Side-chain swaps in a minibinder for a ribbon-helix-helix protein

The target is a ribbon-helix-helix domain-containing protein from Alphaproteobacteria, possibly just one domain of it. The site is mostly helical, with some flanking loops, and the binder is a helical protein of 85 residues. The structures are computed, and every binding verdict is a prediction drawn from a modelled interface, with nothing measured.

Target sequence: MNTAKLVLNTPVKRNIYIAGRRTSLQLETYVWDCVDSILDYENLSLSMLCTELKIRSGRLRMAQAIRLFILIYFRTMSKAMNPYQEGADLVRSPPAARFNCLIEALQILSQRAPRA

Starting binder: MRRFSRRMRRFLLRSIAAAIMAVLDFFRDGEGEEILEEAAELLKDILENFPEIKEIFEFLKDKFGIKEALEKLAEYFFEEFYGDQ

Structure prediction before any mutation:
């Protein structure tokens, strides 16, 4: 049995504030790892991200919204890093292009999340 | 340039592992069938930007079926990026 896989699938609970309310959120370790990486890269707090997801997720539970957001965010980032789609990488990417990945992912989540 | 690419490449390779795990979780979860379709489509789009991984996935899918192919890819990425735990 792969011990690393078992650890990454272990549920971990964090207490957070969403719009001033204390909430408990339980996600697998691999999900927390991805969330923490995105928060660090975007310089964003977990509470701020979850507040935006709550506004945009329709009837999705927060855990499902986070998993879907992770997929959308990484898809957006993977397209931005594709040299054949972005053309030359002659200059470092403009800050607006990097910030657009977060904004675009949030907009796409609003469009694709199941309606209540 | 090269430092930016290495950080971004590591970030994107983690994203593939997360995408595979998320699709497997949605695949097993009967709730959210519309979410599963979105997740599978998103994973397909991610893999288009990583043709070597897409080829491995297609080979495994043909040999073992889609669910087991995803499980085998997930195990590979666990070993590559998380195997020290």
């Amino acid at each position: 049995m792969n011990t690393a896989k078992l650890v990454l699938n272990t549920p971990v609970k964090r207490n957070i504030y969403i719009a001033g309310r204390r909430t408990s959120l339980q996600l697998e370790t691999y999900v927390w790892d991805c969330v923490d990486s995105i928060l660090d890269y975007e310089n964003l707090s977990l509470s701020m991200l979850c507040t935006e997801l709550k506004i945009r997720s329709g009837r999705l539970r927060m855990a499902q919204a986070i998993r879907l957001f992770i997929l959308i965010y990484f898809r957006t980032m993977s397209k931005a890093m594709n040299p054949y789609q972005e053309g030359a990488d002659l200059v470092r990417s403009p800050p607006a292009a990097r910030f657009n990945c977060l904004i675009e992912a949030l907009q796409i989540l609003s469009q694709r999340a199941p309606r209540a | 340039m090269r430092r930016f690419s290495r950080r971004m490449r590591r970030f994107l390779l983690r994203s593939i592992a997360a995408a595979i795990m998320a699709v497997l979780d949605f695949f097993r979860d009967g709730e959210g069938e519309e979410i599963l379709e979105e997740a599978a489509e998103l994973l397909k789009d991610i893999l288009e930007n990583f043709p070597e991984i897409k080829e491995i996935f297609e080979f495994l899918k043909d040999k073992f079926g889609i669910k087991e192919a995803l499980e085998k890819l997930a195990e590979y990425f666990f070993e590559e990026f998380y195997g020290d735990q």

Each mutant is built on and compared with the incumbent, the best design up to that point. Swaps are always in the binder, and target residues are labelled as such.

1. Ala19 to Trp, Asp25 to Asn, Asp45 to Ala and Ile46 to Lys together are predicted to hurt binding badly. The mutant has no reliable placement, so only the old contacts can guide us. Ala19 grazes target Leu71, Asp25 hydrogen-bonds to target Tyr30, Asp45 forms a salt bridge with target Arg75, and Ile46 rests against target Phe74 and Arg75. Removing an acid and adding a base beside that arginine looks costly, but no single swap can be blamed.

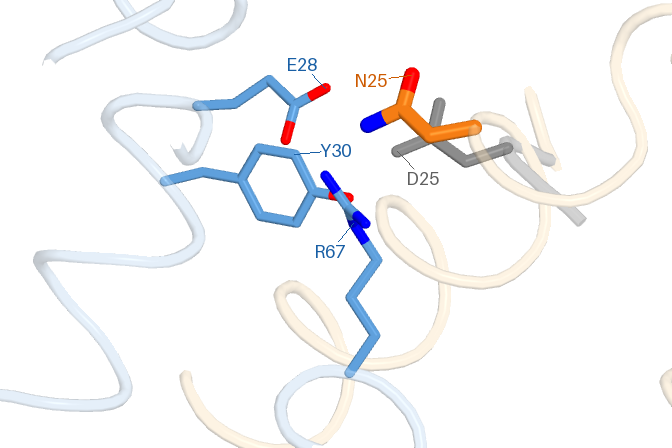
Asp25 to Asn near target Glu28, Tyr30 and Arg67, with the mutant laid onto the earlier pose; in close-ups the old side chain is gray, the new one orange and the target's residues blue. Only one of the repeated predictions is pictured each time, with dashes for its possible hydrogen bonds; the text follows the consensus of the predictions, so the two can differ.

2. The predicted effect of Phe11 to Ala with Glu38 to Tyr is about neutral, and the incumbent stays. Ala11 gives up the ring's contacts with target Ser37, Ile38, Tyr73 and Phe74. Tyr38 loses the salt bridge to target Arg112 but still lies against it, and also reaches target Leu68 and Ile72. New packing may offset the losses, or neither position may matter much.

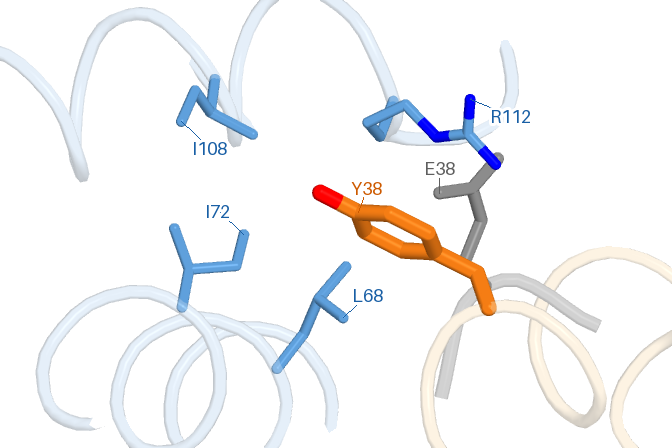
Glu38 to Tyr, with target Leu68, Ile72, Ile108 and Arg112.

3. With Arg28 to Glu, the mutant is predicted to bind more strongly, and it becomes the incumbent. Neither side chain at this first-helix position holds a steady contact with the target, so direct contacts don't explain the gain. Nearby, binder Asp25 now meets target Arg67, while small gains and losses appear elsewhere. Reversing the charge may suit an arginine-rich site, but that is a guess.

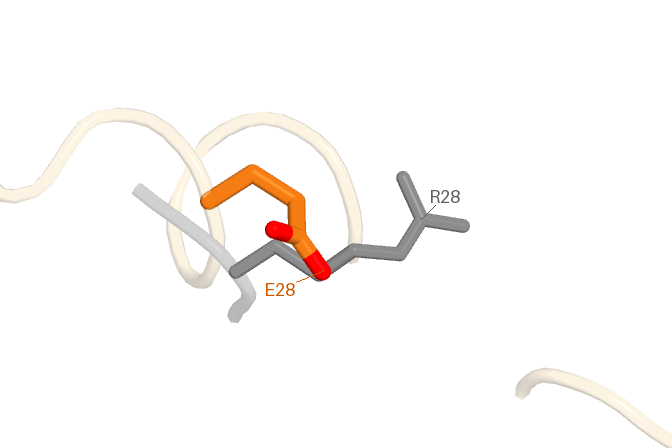
Arg28 to Glu, with no target residue close enough to be drawn.

4. Next come Phe26 to Trp and Glu75 to Asp. Predicted affinity worsens, and both are dropped. Phe26, in the first helix, sits against target Gln64, Arg67 and Leu68, whereas Trp26 finds no stable partner. The binder shifts, and its Ala22 and Val23 leave target Leu71. Asp75 picks up target Asn2. The larger ring probably fits poorly, though the paired swap leaves room for doubt.

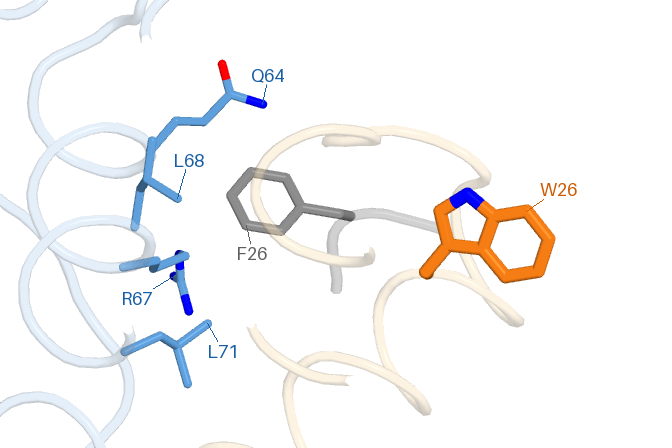
Phe26 to Trp, with target Gln64, Arg67, Leu68 and Leu71.

5. Modelled against the target, Arg3 to Lys plus Asp45 to Glu gives essentially no change in affinity, so neither is kept. Position 3, in the opening loop, makes no lasting contact either way. In the second helix, the longer Glu45 keeps the salt bridge to target Arg75 and adds another to target Arg112. An extra ion pair need not pay, perhaps because water competes well for charged groups.

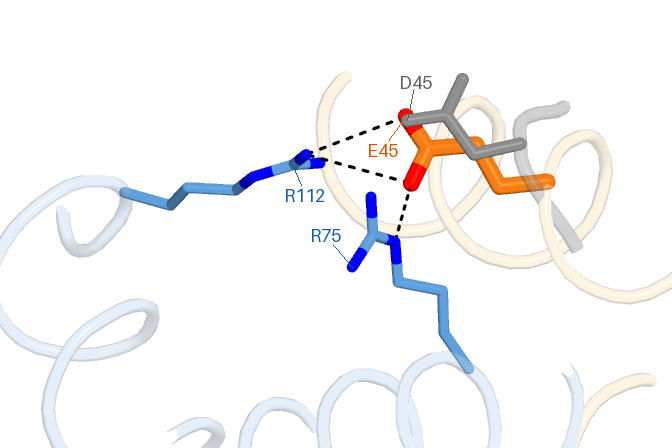
Asp45 to Glu, with target Arg75 and Arg112.

6. Given Ile35 to Ser, Phe50 to Tyr, Pro51 to Trp and Glu79 to Asn, the mutant is expected to fall far short of the incumbent. Its position on the target is uncertain. In the incumbent, Ile35 lies against target Leu60 and Pro114, Phe50 brushes target Ser78, Glu79 hydrogen-bonds to target Asn2, and Pro51 has no steady partner. Serine may forfeit hydrophobic contact, and replacing proline may disturb the start of the third helix, but these effects can't be separated.

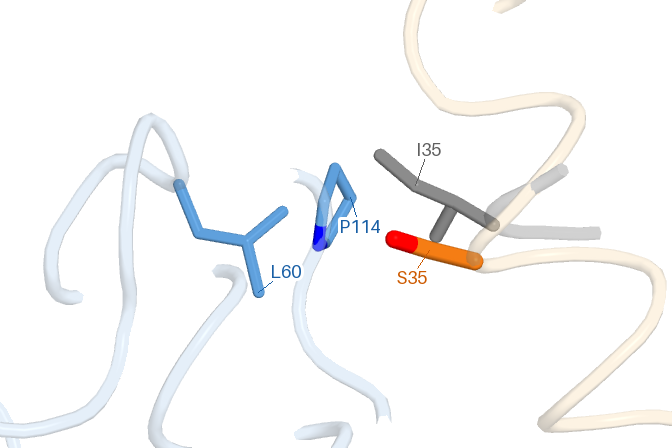
Ile35 to Ser, with target Leu60 and Pro114.

7. Ala22 to Ile, Glu34 to Gln, Glu79 to Leu and Tyr82 to Ser together neither help nor hurt predicted binding, and none is kept. Ala22 touches only target Leu71, while Ile22 also reaches target Tyr30, Arg67 and Ile70. Gln34 trades a salt bridge with target Arg59 for a hydrogen bond and meets target Pro114. Leu79 loses the bond to target Asn2, and Ser82 lets go of target Ala4 and Leu8. Gains and losses may be cancelling.

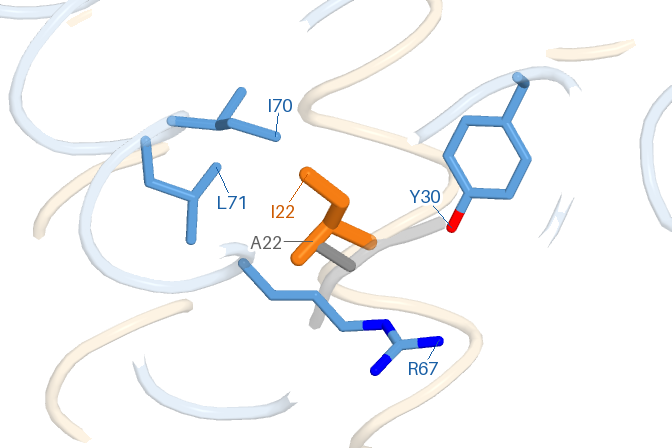
Ala22 to Ile, with target Tyr30, Arg67, Ile70 and Leu71.

8. The predicted effect of Asp25 to Ser is negative, so Asp25 stays. Although it sits close to the like-charged target Glu28, the aspartate hydrogen-bonds to target Tyr30 and forms a salt bridge with target Arg67. Serine only skims those partners. Their loss apparently outweighs any relief from repulsion.

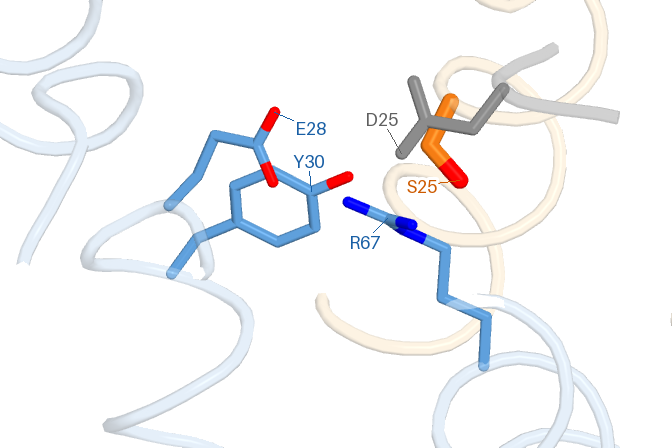
Asp25 to Ser, with target Glu28, Tyr30 and Arg67.

9. Asn49 to Trp makes a far weaker predicted binder than the incumbent, with no dependable bound structure. Asn49, at the end of the second helix, hydrogen-bonds to target Ser78 and Asn82. A bulky indole is unlikely to reproduce those bonds and may simply not fit. As the only swap, it accounts for the drop.

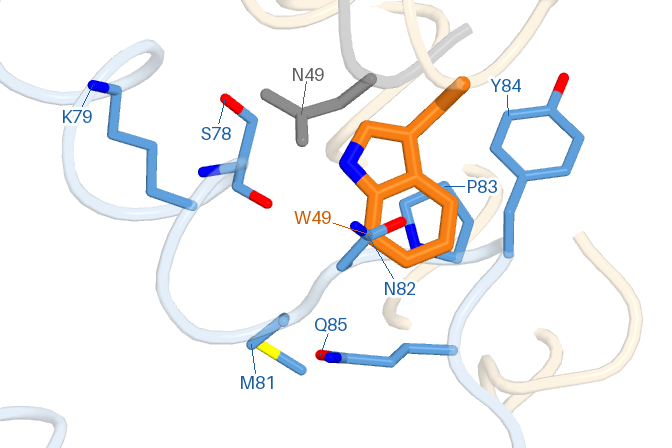
Asn49 to Trp near target Ser78, Lys79, Met81 and Asn82, with the mutant laid onto the earlier pose.

10. Now take Phe26 to Ala. Predicted affinity worsens sharply, and the swap is dropped. Alanine keeps none of the ring's contacts with target Gln64, Arg67 and Leu68. The binder moves, pulling its Val23 off target Leu71 and its Asp25 off target Arg67. Read with the tryptophan mutant, this suggests that a ring of phenylalanine's size helps seat the first helix.

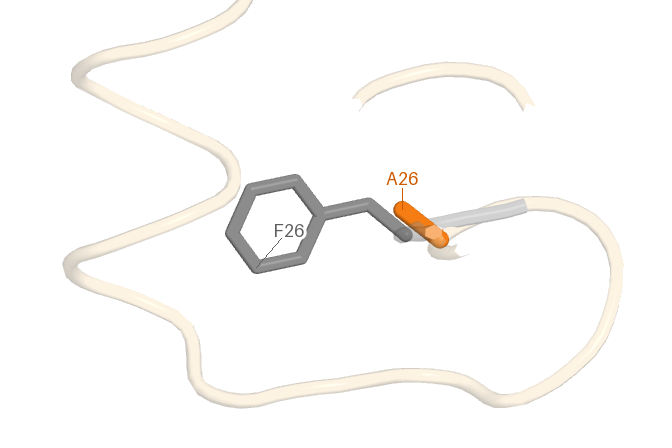
Phe26 to Ala, with the old binder laid onto the new pose and no target residue close enough to be drawn.

11. Ser15 to Met gives a computed gain in affinity and becomes the incumbent. Serine, midway along the first helix, touches only target Phe74, while methionine also extends to target Cys34 and Ile38. Binder Leu12, Ile16 and Phe50 close in on target Phe74 too. A flexible nonpolar chain probably suits this greasy patch better than a short hydroxyl.

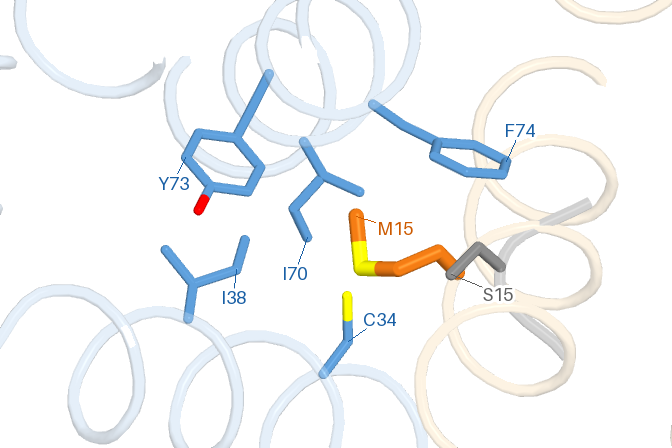
Ser15 to Met, with target Cys34, Ile38, Ile70, Tyr73 and Phe74.

12. Given Ala22 to Ile and Asp45 to Glu, the mutant is expected to surpass the incumbent, and both are carried forward. Ile22 again extends beyond target Leu71 to target Tyr30, Arg67 and Ile70, now with a backbone hydrogen bond to that tyrosine. Glu45 preserves the salt bridge to target Arg75, though binder Met15 slips off target Cys34. Fuller packing at 22 is a plausible cause, but neither swap is tested alone. Both appeared in neutral mutants earlier, so context seems to matter.

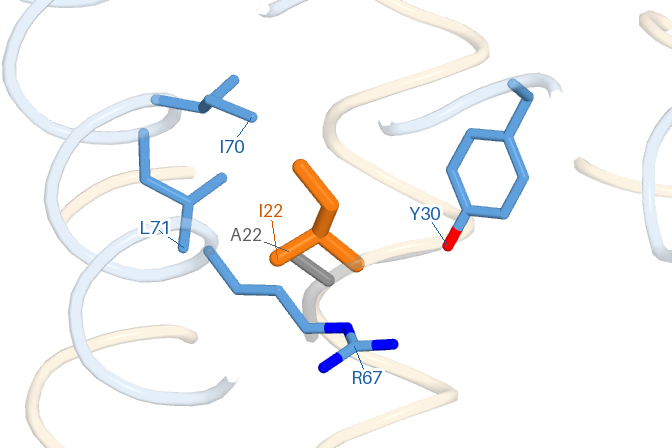
Ala22 to Ile, with target Tyr30, Arg67, Ile70 and Leu71.

13. Glu75 to Ala leaves predicted binding about where it was, and the incumbent stands. Neither side chain at this fourth-helix position engages the target steadily, which fits the flat result.

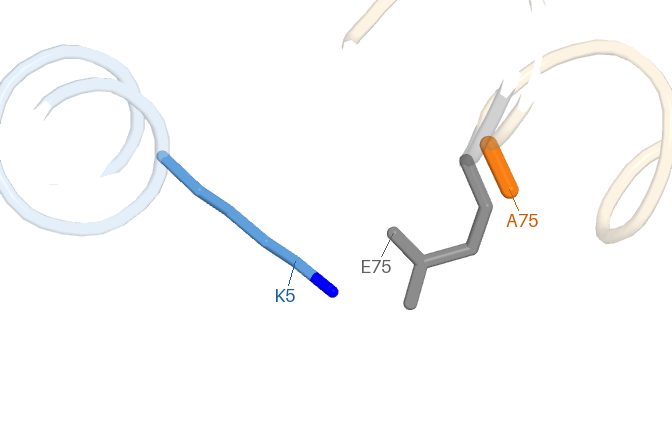
Glu75 to Ala, with target Lys5.

14. The predicted effect of Met21 to Lys, Glu41 to Lys, Ile46 to Leu and Ala74 to Leu is positive, and all are kept. Lys21 still leans on target Tyr30, giving up the backbone hydrogen bond Met21 made to it but gaining a bond to target Asn9. Leu46 covers target Phe74 and Arg75 as isoleucine did. Positions 41 and 74 have no steady target contact before or after, and binder Asp25 loses its salt bridge to target Arg67. The contacts don't show which swap earns the gain.

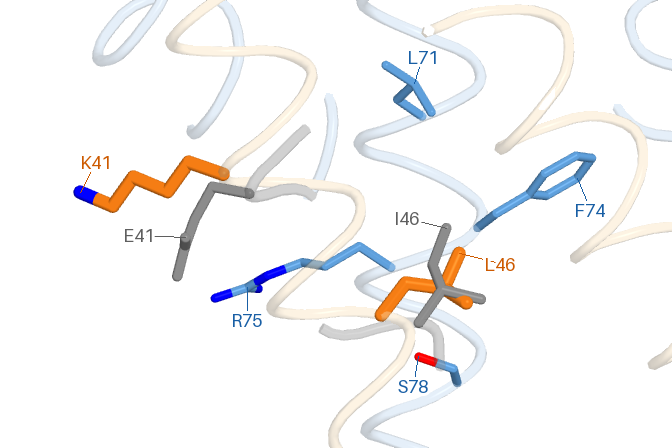
Ile46 to Leu and Glu41 to Lys, with target Leu71, Phe74, Arg75 and Ser78.

15. With Arg3 to Trp, Phe26 to Gln, Leu42 to Phe and Phe50 to Ser, the mutant is predicted to bind far more weakly and is discarded. The binder shifts. Gln26 loses target Gln64 and Arg67, Ser50 loses target Ser78, and Trp3 loses a faint touch on target Pro83. Leu42 nestles among target Leu68, Leu71, Ile72 and Arg112, but Phe42 reaches only target Arg75. Losing Phe26 fits the earlier pattern, though the other swaps may contribute.

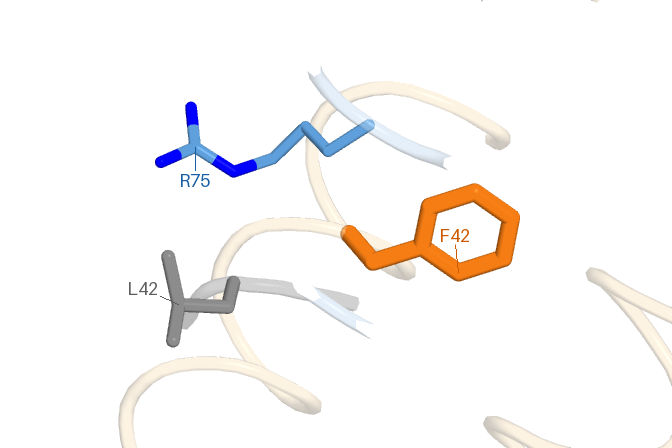
Leu42 to Phe near target Arg75, with the old binder laid onto the new pose.

16. Here the swap is Asp29 to Leu. Predicted affinity is maintained, and the incumbent stays. Both side chains only graze target Gln64 from the end of the first helix, so leucine probably has little surface to bury.

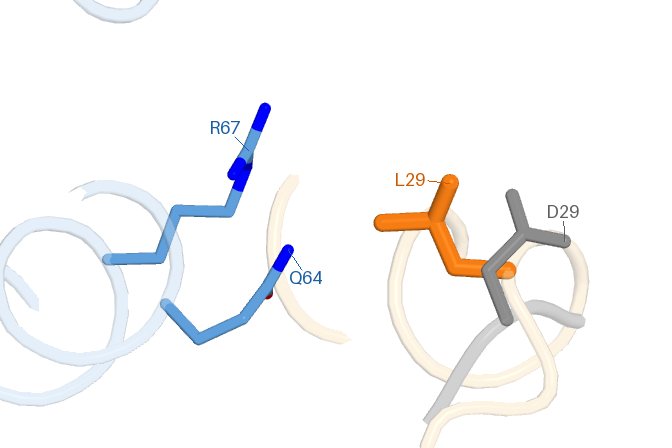
Asp29 to Leu, with target Gln64 and Arg67.

The best design overall is mutant 14, which has a confidently modelled interface and is predicted to bind far better than the start. It carries Ser15 to Met, Met21 to Lys, Ala22 to Ile, Arg28 to Glu, Glu41 to Lys, Asp45 to Glu, Ile46 to Leu and Ala74 to Leu.

Final binder: MRRFSRRMRRFLLRMIAAAIKIVLDFFEDGEGEEILEEAAKLLKELLENFPEIKEIFEFLKDKFGIKEALEKLLEYFFEEFYGDQ

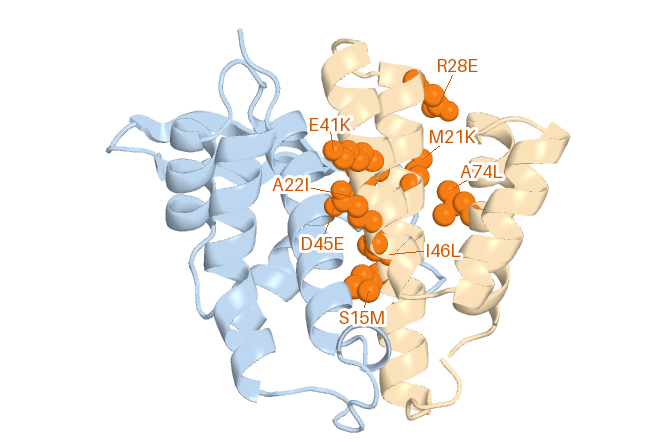
The whole final complex, with the target pale blue, the binder pale orange and the side chains that differ from the start as orange spheres.

The predictions favor a binder that covers the target's central helix with well-sized nonpolar side chains. Single swaps support Met15 against target Phe74, and Phe26 against target Gln64 and Arg67. Ile22 and Leu42 around target Leu71, Leu46 on target Phe74, and Ile35 on target Leu60 complete the packing, although their evidence comes from combined swaps.

Around that core, the models favor Asn49 bonding to target Ser78 and Asn82, Asp25 bonding to target Tyr30, and an acid at 45 facing target Arg75. They also prefer Glu to Arg at 28, without a direct contact to explain it. The changes to avoid are replacing Phe26, putting a bulky ring at 49 and trimming Asp25 to serine. The nonpolar swaps tried at peripheral positions 29 and 75 bring no predicted benefit.